A binder at this site must cover a hydrophobic patch between helices and strands while accommodating the charged side chains and exposed backbone around it. The target is a bacterial OmpR/PhoB-type domain-containing protein, possibly a single domain of it, and the binder is a nanobody.

Target sequence: MSQLVTRQGKKITLKPREYELLEYLMRHAGQVVTRTMLLEDVWDFHFDPQTSVVESHISRLRSKIDRGFPVELLATIRGAGYRLGGD

Starting nanobody: EVQLVESGGGVVQPGRSLRLSCAASGFTFSRYNMHWVRQAPGKGLEWIGNIFYFGIARYNPSLKSLVTISRDDSTNTLYLQMNSLRAEDTAIYYCARSEGGGIGMSEFDYWGKGTLVTVSS

Co-folded model of the target and the binder:
């Protein structure tokens, strides 16, 4: 399955789960998405597995879509979750 | 009066590149997601890809065409760069606008009139 994403014309290659995470965040662009929403809707976990799976994928996704660009699109909203795009 | 006007179409030889433009007016371009869609002769509409208001673009995974979507919010212009064109890329190319994050074409509220690209020897 194609995992092609571009930003400012530059190609960004994402692993399958990173792409699924980006897709979910883009469907909720401008909205805060909680860690629980991501666990349930991207990983299909309906309990807290007490792992860093969300945090590690957010970190890798951020490093791929934001590093080297003037505007950071993927924000951590302390105490609430994550948001792609502006508020 | 939202308007989307495509340009840059024409006749090109296979293997060449072409850049299409979509000039937007009548709305705050920087707040909207934009799409490219094409229709080959005798075929249905095919979604090419989109670019969100914040500049991330995604592409139809079934499409084999070598395309890149970009936008310039300072000139209210959407672009489609097409490389290594093939005869099957012959189509009318449309730009369209959406507000939400979905790719369902029923959610696109305004469409351009299209620009014809013919890839021919």
């Amino acid at each position: 399955m194609s995992q092609l994403v571009t930003r400012q014309g530059k190609k960004i290659t994402l692993k399958p789960r990173e792409y699924e995470l980006l897709e979910y965040l883009m469907r909720h662009a401008g909205q805060v998405v909680t860690r629980t929403m991501l666990l349930e809707d991207v990983w299909d976990f309906h309990f807290d597995p007490q792992t860093s799976v969300v945090e590690s994928h957010i970190s890798r996704l951020r490093s791929k879509i934001d590093r080297g660009f003037p505007v950071e699109l993927l924000a951590t909203i302390r105490g609430a979750g994550y948001r792609l795009g502006g508020d | 009066e939202v308007q989307l006007v495509e340009s840059g179409g024409g006749v090109v030889q296979p293997g060449r590149s072409l850049r299409l433009s979509c000039a937007a007016s009548g709305f705050t371009f920087s707040r909207y997601n934009m799409h490219w869609v094409r229709q080959a002769p005798g075929k249905g509409l095919e979604w090419i890809g989109n670019i969100f208001y914040f500049g991330i673009a995604r592409y139809n995974p079934s499409l084999k065409s070598l395309v890149t979507i970009s936008r310039d919010d300072s000139t209210n212009t959407l672009y489609l760069q097409m490389n290594s064109l093939r005869a099957e890329d012959t189509a009318i190319y449309y730009c369209a606008r959406s507000e939400g994050g979905g790719i369902g074409m029923s959610e696109f509220d305004y469409w351009g009139k299209g620009t014809l690209v013919t890839v021919s020897s």

Every structure and effect here comes from computational prediction, with nothing measured. Numbering is sequential along each chain, without an antibody scheme.

The starting interface is built from the binder's CDR2 loop. Each mutant edits the incumbent, the best design so far.

## Mutant 1

Does A57L make binding tighter or looser?

Result: Far looser, by prediction. Binder Ala57 makes a backbone-to-backbone hydrogen bond with target Thr6, but with leucine no reliable complex emerges. The larger side chain may keep the backbones from meeting. Alanine stays.

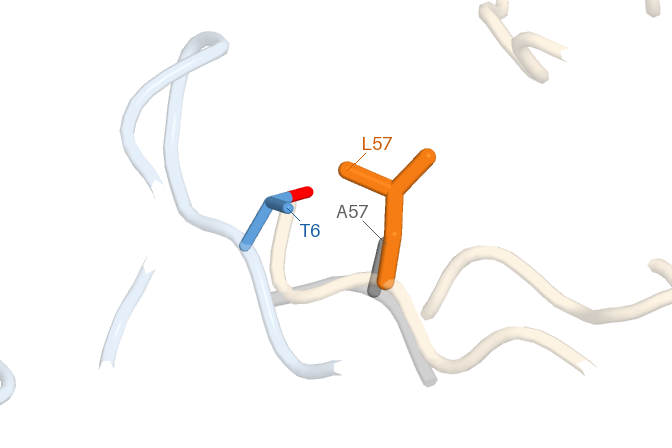
A57L beside target Thr6, with the old side chain gray, the new one orange and the target blue. The close-ups each come from a single predicted structure, whose polar contacts are dashed; a bond that most other predictions lack is treated as absent in the text.

## Mutant 2

Which direction does affinity move with G102A?

Result: Sharply upward, in the model. Neither residue holds a steady target contact at this CDR3 position, but neighboring Ile103 now rests against target Arg27. Alanine is less flexible than glycine and may steady the loop. G102A is carried forward.

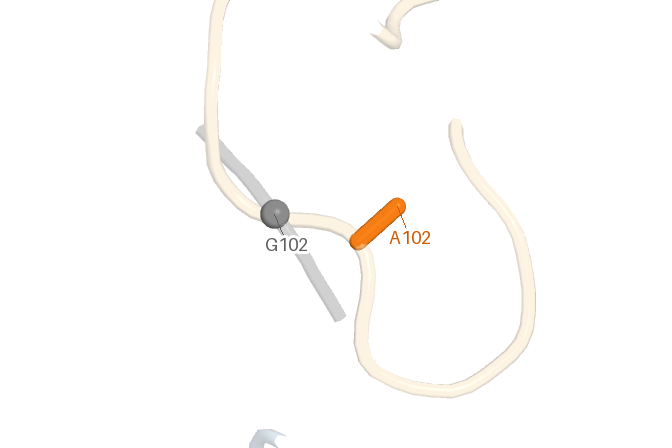
G102A, with no target residue near enough to draw.

## Mutant 3

What happens to affinity when F54V, I56Q, R58I and Y59L are introduced?

Result: Predicted affinity falls steeply. In the incumbent, Phe54 and Ile56 cover hydrophobic target residues including Met26 and Leu73, while Arg58 and Tyr59 supply polar bonds. The mutant cannot be placed with confidence, and no single edit can be blamed.

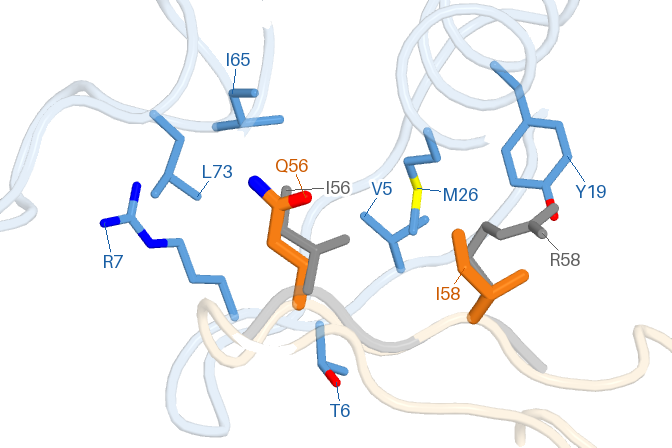
R58I and I56Q laid onto the earlier pose, near target Tyr19, Met26, Ile65 and Leu73.

## Mutant 4

How would binding shift if the binder took on R58L?

Result: It is predicted to strengthen. Binder Arg58 forms a salt bridge with target Glu23 and a hydrogen bond to target Tyr19. Leucine gives up both and lies against target Val5, Tyr19 and Met26, suggesting that nonpolar contact can outweigh an exposed charge pair. This becomes the incumbent.

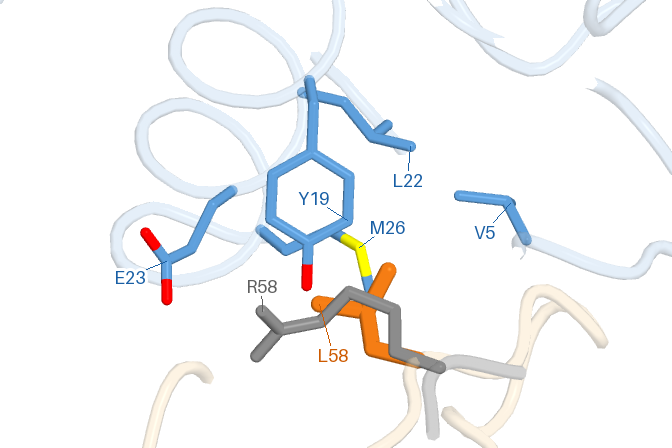
R58L among target Val5, Tyr19, Glu23 and Met26.

## Mutant 5

With S30R, L58H, G100F and M105L, is binding tighter or looser than the incumbent's?

Result: Much looser, the model predicts. Of the original residues, only Leu58 makes substantial contact, while Gly100 grazes target Ala29. The mutant has no dependable bound structure, so the cause is unresolved.

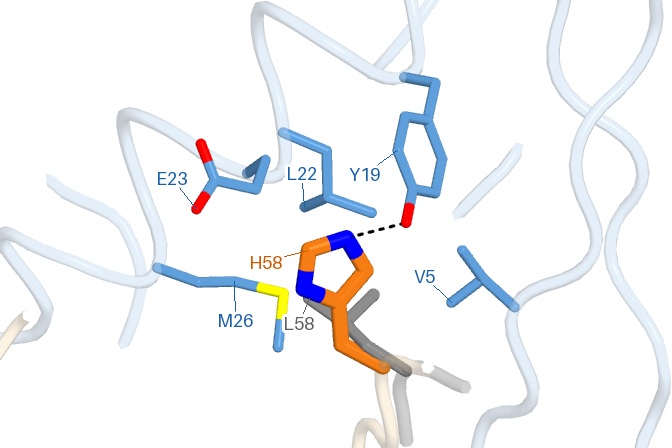
L58H near target Val5, Tyr19 and Met26.

## Mutant 6

Which way does affinity move with F52T, Y59F, G101P and I103D?

Result: Far downward, as computed. Binder Asp103 gains a salt bridge with target Arg27, and Pro101 meets target His28 and Gln31. However, binder positions 52 and 53 lose target Ala29, Phe54 loses target Met26, and Ile56 loses target Leu22. The new contacts apparently cannot repay disturbed CDR2 packing.

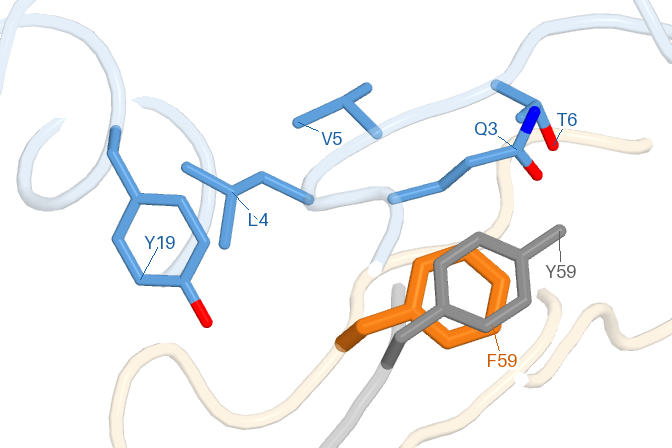
Y59F near target Leu4, Thr6 and Tyr19.

## Mutant 7

What happens to affinity with F52M, L58Q, G100K and F108I?

Result: Predicted affinity rises. Binder Gln58 hydrogen-bonds to target Tyr19 and Glu23 and, like Met52, keeps contact with target Met26. Glutamine seems suited to this boundary between polar and hydrophobic surfaces. Binder Lys100 brushes target Asp87, and Ile108 makes no lasting contact. This comparison cannot divide the credit, and all four edits enter the incumbent.

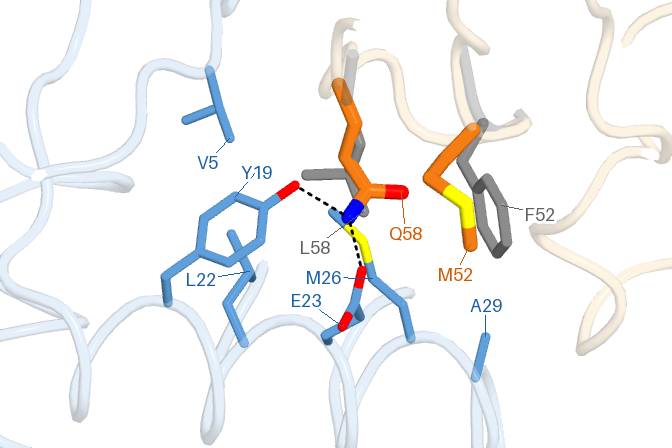
L58Q and F52M near target Tyr19, Glu23, Met26 and Ala29.

## Mutant 8

How would binding shift with F54Y, A57V, G101S and I103P?

Result: It is expected to weaken greatly. No trustworthy pose remains. A hydroxyl facing target Leu73 and Leu84, a branched side chain beside target Thr6, or the loss of binder Ile103 from target Glu23, Met26 and Arg27 could each contribute.

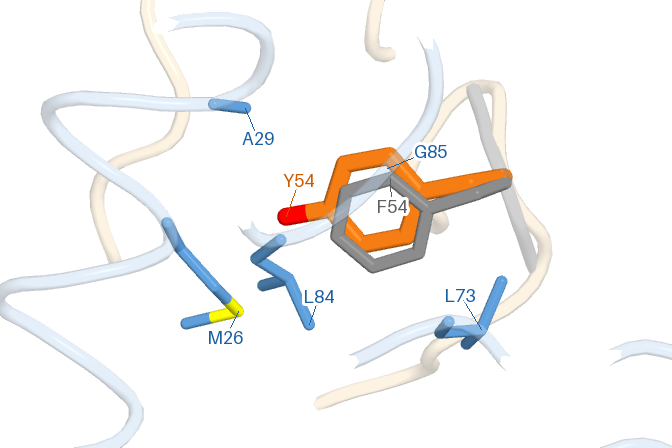
F54Y near target Leu73, Leu84 and Gly85.

## Mutant 9

Does the G101E mutant bind more tightly or more loosely than the incumbent?

Result: More loosely, by prediction. Binder Gly101 only skims the target, whereas glutamate leans on target Arg27 and His28. Meanwhile binder Tyr53 loses its packing and hydrogen bond with target Gly85, so added bulk in CDR3 may displace part of CDR2.

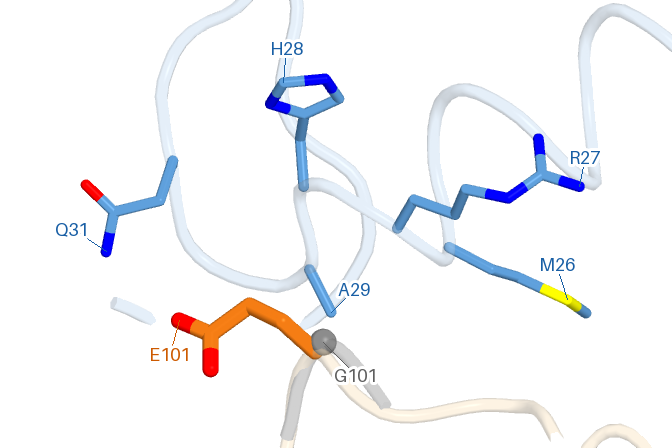
G101E beside target Met26, Arg27 and His28.

## Mutant 10

In which direction does F54S move affinity?

Result: Steeply downward, in the model. The ring of binder Phe54 covers target Leu73, Leu84 and Gly85, and with serine the binder finds no convincing placement. A small polar side chain probably leaves this hydrophobic surface uncovered.

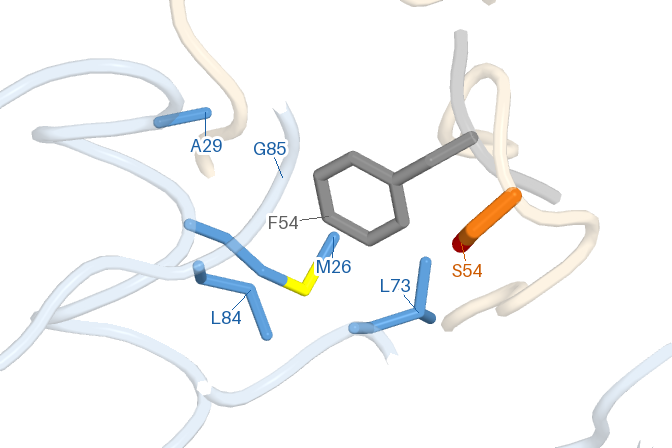
F54S facing target Leu73, Leu84 and Gly85.

## Mutant 11

What happens to affinity when G55S, I56Q, Q58V and G101S come together?

Result: Computed affinity falls sharply. Binder Ile56 fills a pocket lined by target Val5, Arg7, Leu22, Met26, Ile65 and Leu73, of which glutamine keeps only Met26. Binder Val58 makes no steady contact, and the pose shifts, with Ser101 bonding to the target backbone. Polarity in the pocket is a plausible cause, though not isolated here.

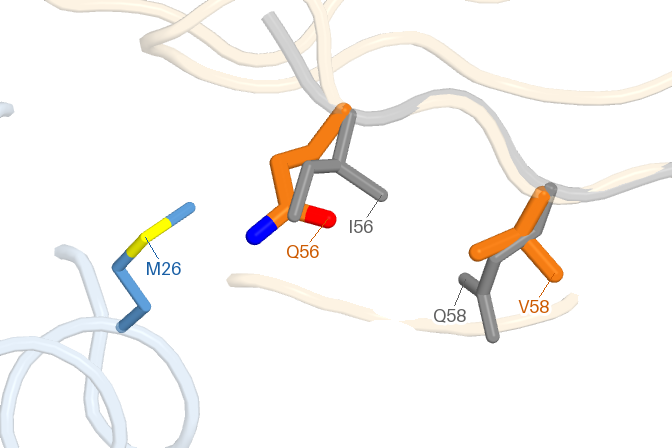
I56Q and Q58V near target Met26, with the old binder laid onto the new pose.

## Mutant 12

How would binding shift if the binder took on Y59F?

Result: It is predicted to stay about the same. Removing the hydroxyl costs the hydrogen bond to target Thr6, but the ring still rests there, so that bond appears dispensable. Binder Ile56 also loses touch with target Met26. The incumbent keeps tyrosine.

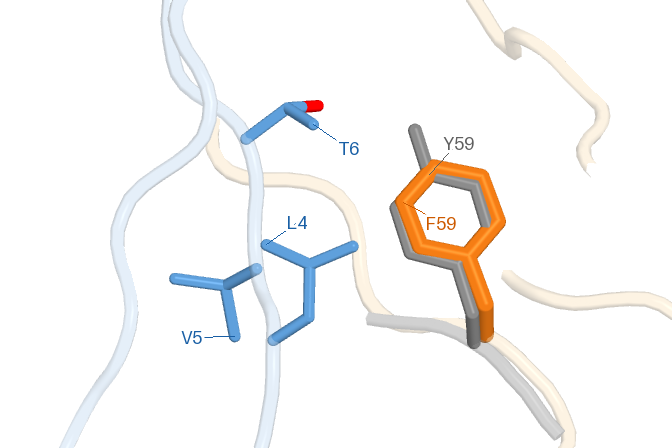
Y59F beside target Leu4, Val5 and Thr6.

## Mutant 13

Do R31K, M52L, Q58R and K100P tighten binding or loosen it?

Result: They loosen it, as modelled. Binder Arg58 restores the salt bridge with target Glu23, and Leu52 keeps target Met26. Binder Lys31 and Pro100 have no steady contacts, and Ile56 loses target Leu22. Even with another salt bridge, from binder Glu107 to target Arg27, charge pairing brings no net benefit.

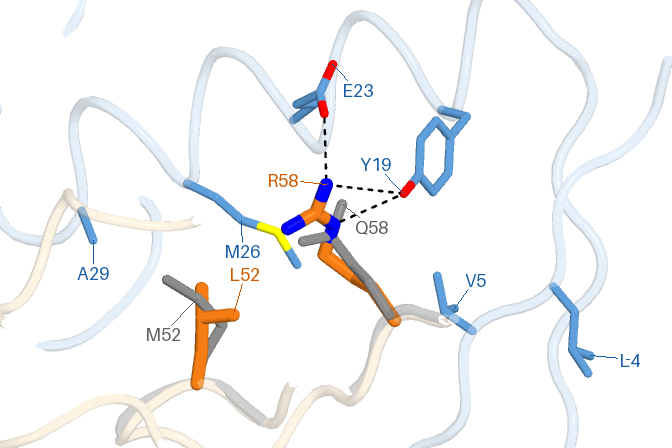
Q58R and M52L near target Tyr19, Glu23 and Met26.

## Mutant 14

Which way does affinity go with I56W?

Result: Far downward, by prediction. Tryptophan reaches most of the pocket that isoleucine fills, but binder Gln58 loses its hydrogen bond to target Glu23, and Tyr59 leaves target Thr6. The large ring probably pushes the neighboring residues out of place.

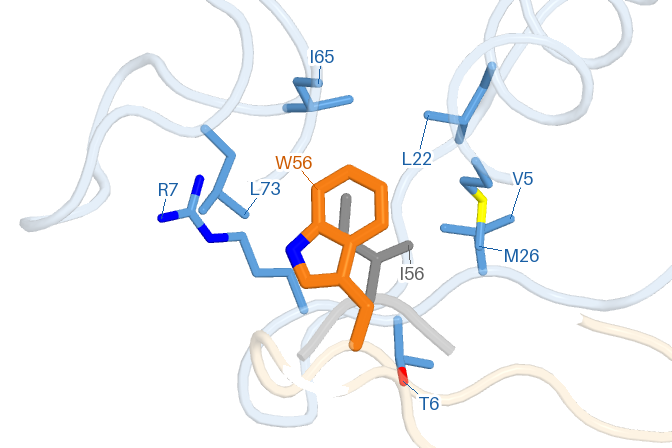
I56W among target Val5, Arg7, Leu22, Ile65 and Leu73.

## Mutant 15

What happens to affinity when Y59I is introduced?

Result: Predicted affinity holds roughly steady. Isoleucine trades tyrosine's contacts with target Thr6 for packing and a backbone hydrogen bond at target Leu4. Binder Trp47 and Gln58 reach target Gln3, while binder Ile56 loses part of its pocket. Gains and losses may cancel, and the incumbent stands.

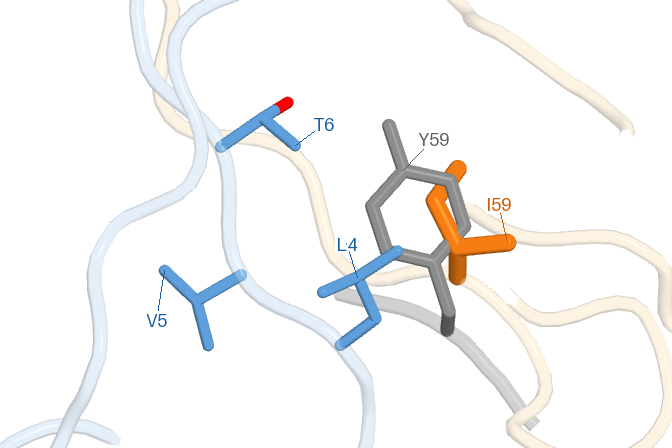
Y59I beside target Leu4, Val5 and Thr6.

## Mutant 16

How would binding shift with I56L?

Result: It is not expected to shift appreciably. Leucine keeps the pocket contacts except target Val5, although binder Gln58 slips off target Met26. Similar size and hydrophobicity probably explain the tolerance. Isoleucine is retained.

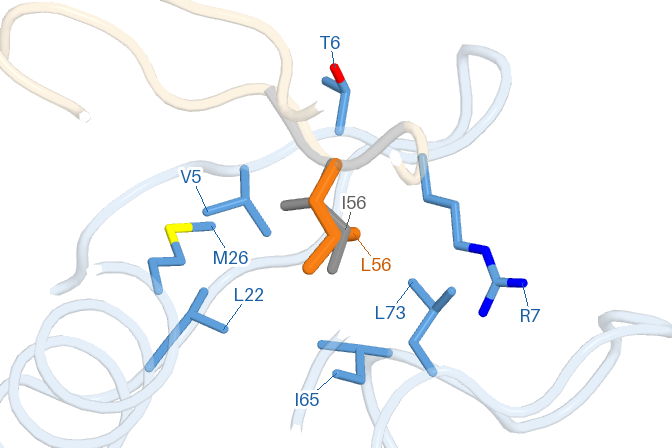
I56L among target Arg7, Leu22, Met26, Ile65 and Leu73.

## Mutant 17

Is binding tighter or looser with G55S, I56L, K100E and G101A?

Result: Much looser, in the prediction. Binder Ser55 gains a backbone hydrogen bond with target Gln8, but Tyr53 loses packing on target Gly85 and Gln58 loses its bond to target Glu23. Binder Glu100 makes no steady contact, perhaps repelled by target Asp87. Since I56L alone is tolerated, suspicion falls on the other edits or the combination.

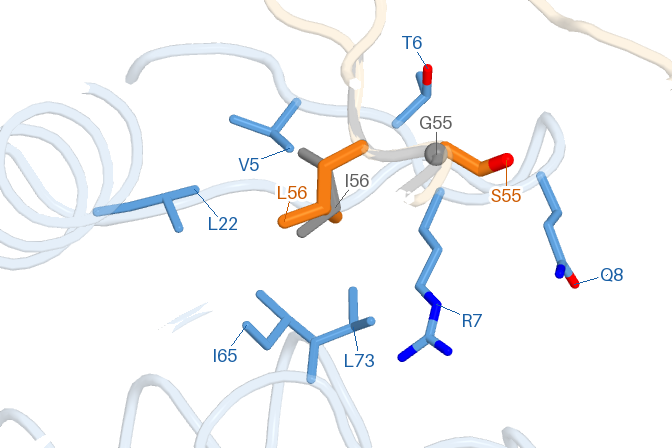
I56L and G55S near target Arg7, Gln8, Ile65 and Leu73.

## Mutant 18

Which direction does affinity move with K100G?

Result: Downward, as computed. Glycine loses lysine's light contact with target Asp87, and binder Gln58 no longer rests on target Met26. This reversal suggests that lysine contributes to the gain in mutant 7, perhaps through charge attraction or loop shape. Lysine stays.

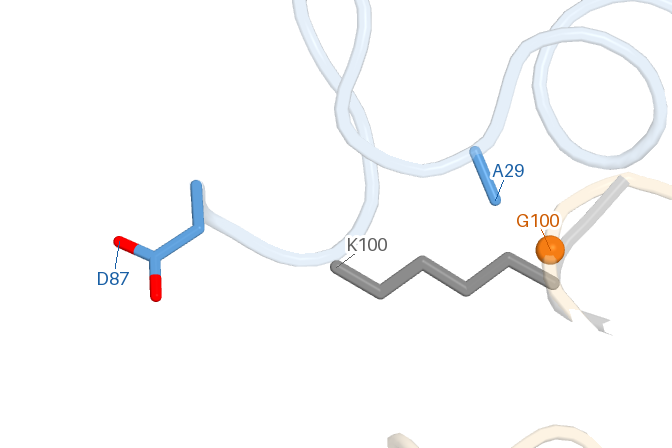
K100G near target Ala29 and Asp87.

## What the predictions favor

The best design overall is mutant 7, predicted to bind far more tightly than the start. It differs from the start by F52M, R58Q, G100K, G102A and F108I.

Final nanobody: EVQLVESGGGVVQPGRSLRLSCAASGFTFSRYNMHWVRQAPGKGLEWIGNIMYFGIAQYNPSLKSLVTISRDDSTNTLYLQMNSLRAEDTAIYYCARSEKGAIGMSEIDYWGKGTLVTVSS

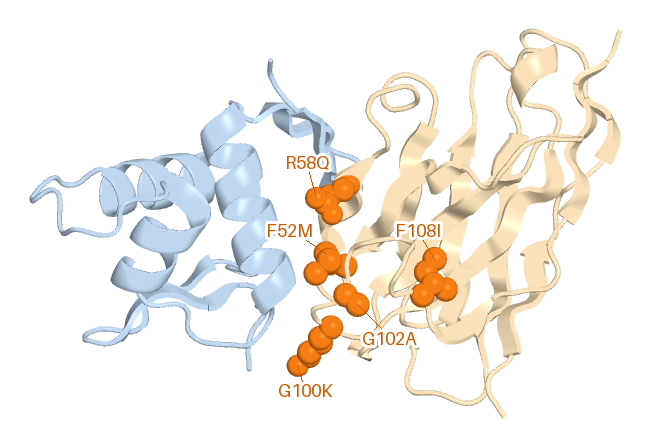
The final complex, with the target pale blue, the binder pale orange and side chains that differ from the start as orange spheres.

The predictions favor an interface carried by CDR2. The binder's Phe54 covers target Leu73 and Leu84, isoleucine or leucine at 56 fills the adjoining pocket, and small Ala57 pairs its backbone with target Thr6. At binder position 58, leucine outperforms arginine, and the best combination uses glutamine. Position 59 accepts tyrosine, phenylalanine or isoleucine.

In the binder's CDR3, the predictions favor Lys100, Gly101 and Ala102, with Ile103 against the target helix. They disfavor serine at 54, tryptophan at 56, bulk at 57 and glutamate at 101, and they give little reward for new salt bridges that come at the expense of CDR2 packing.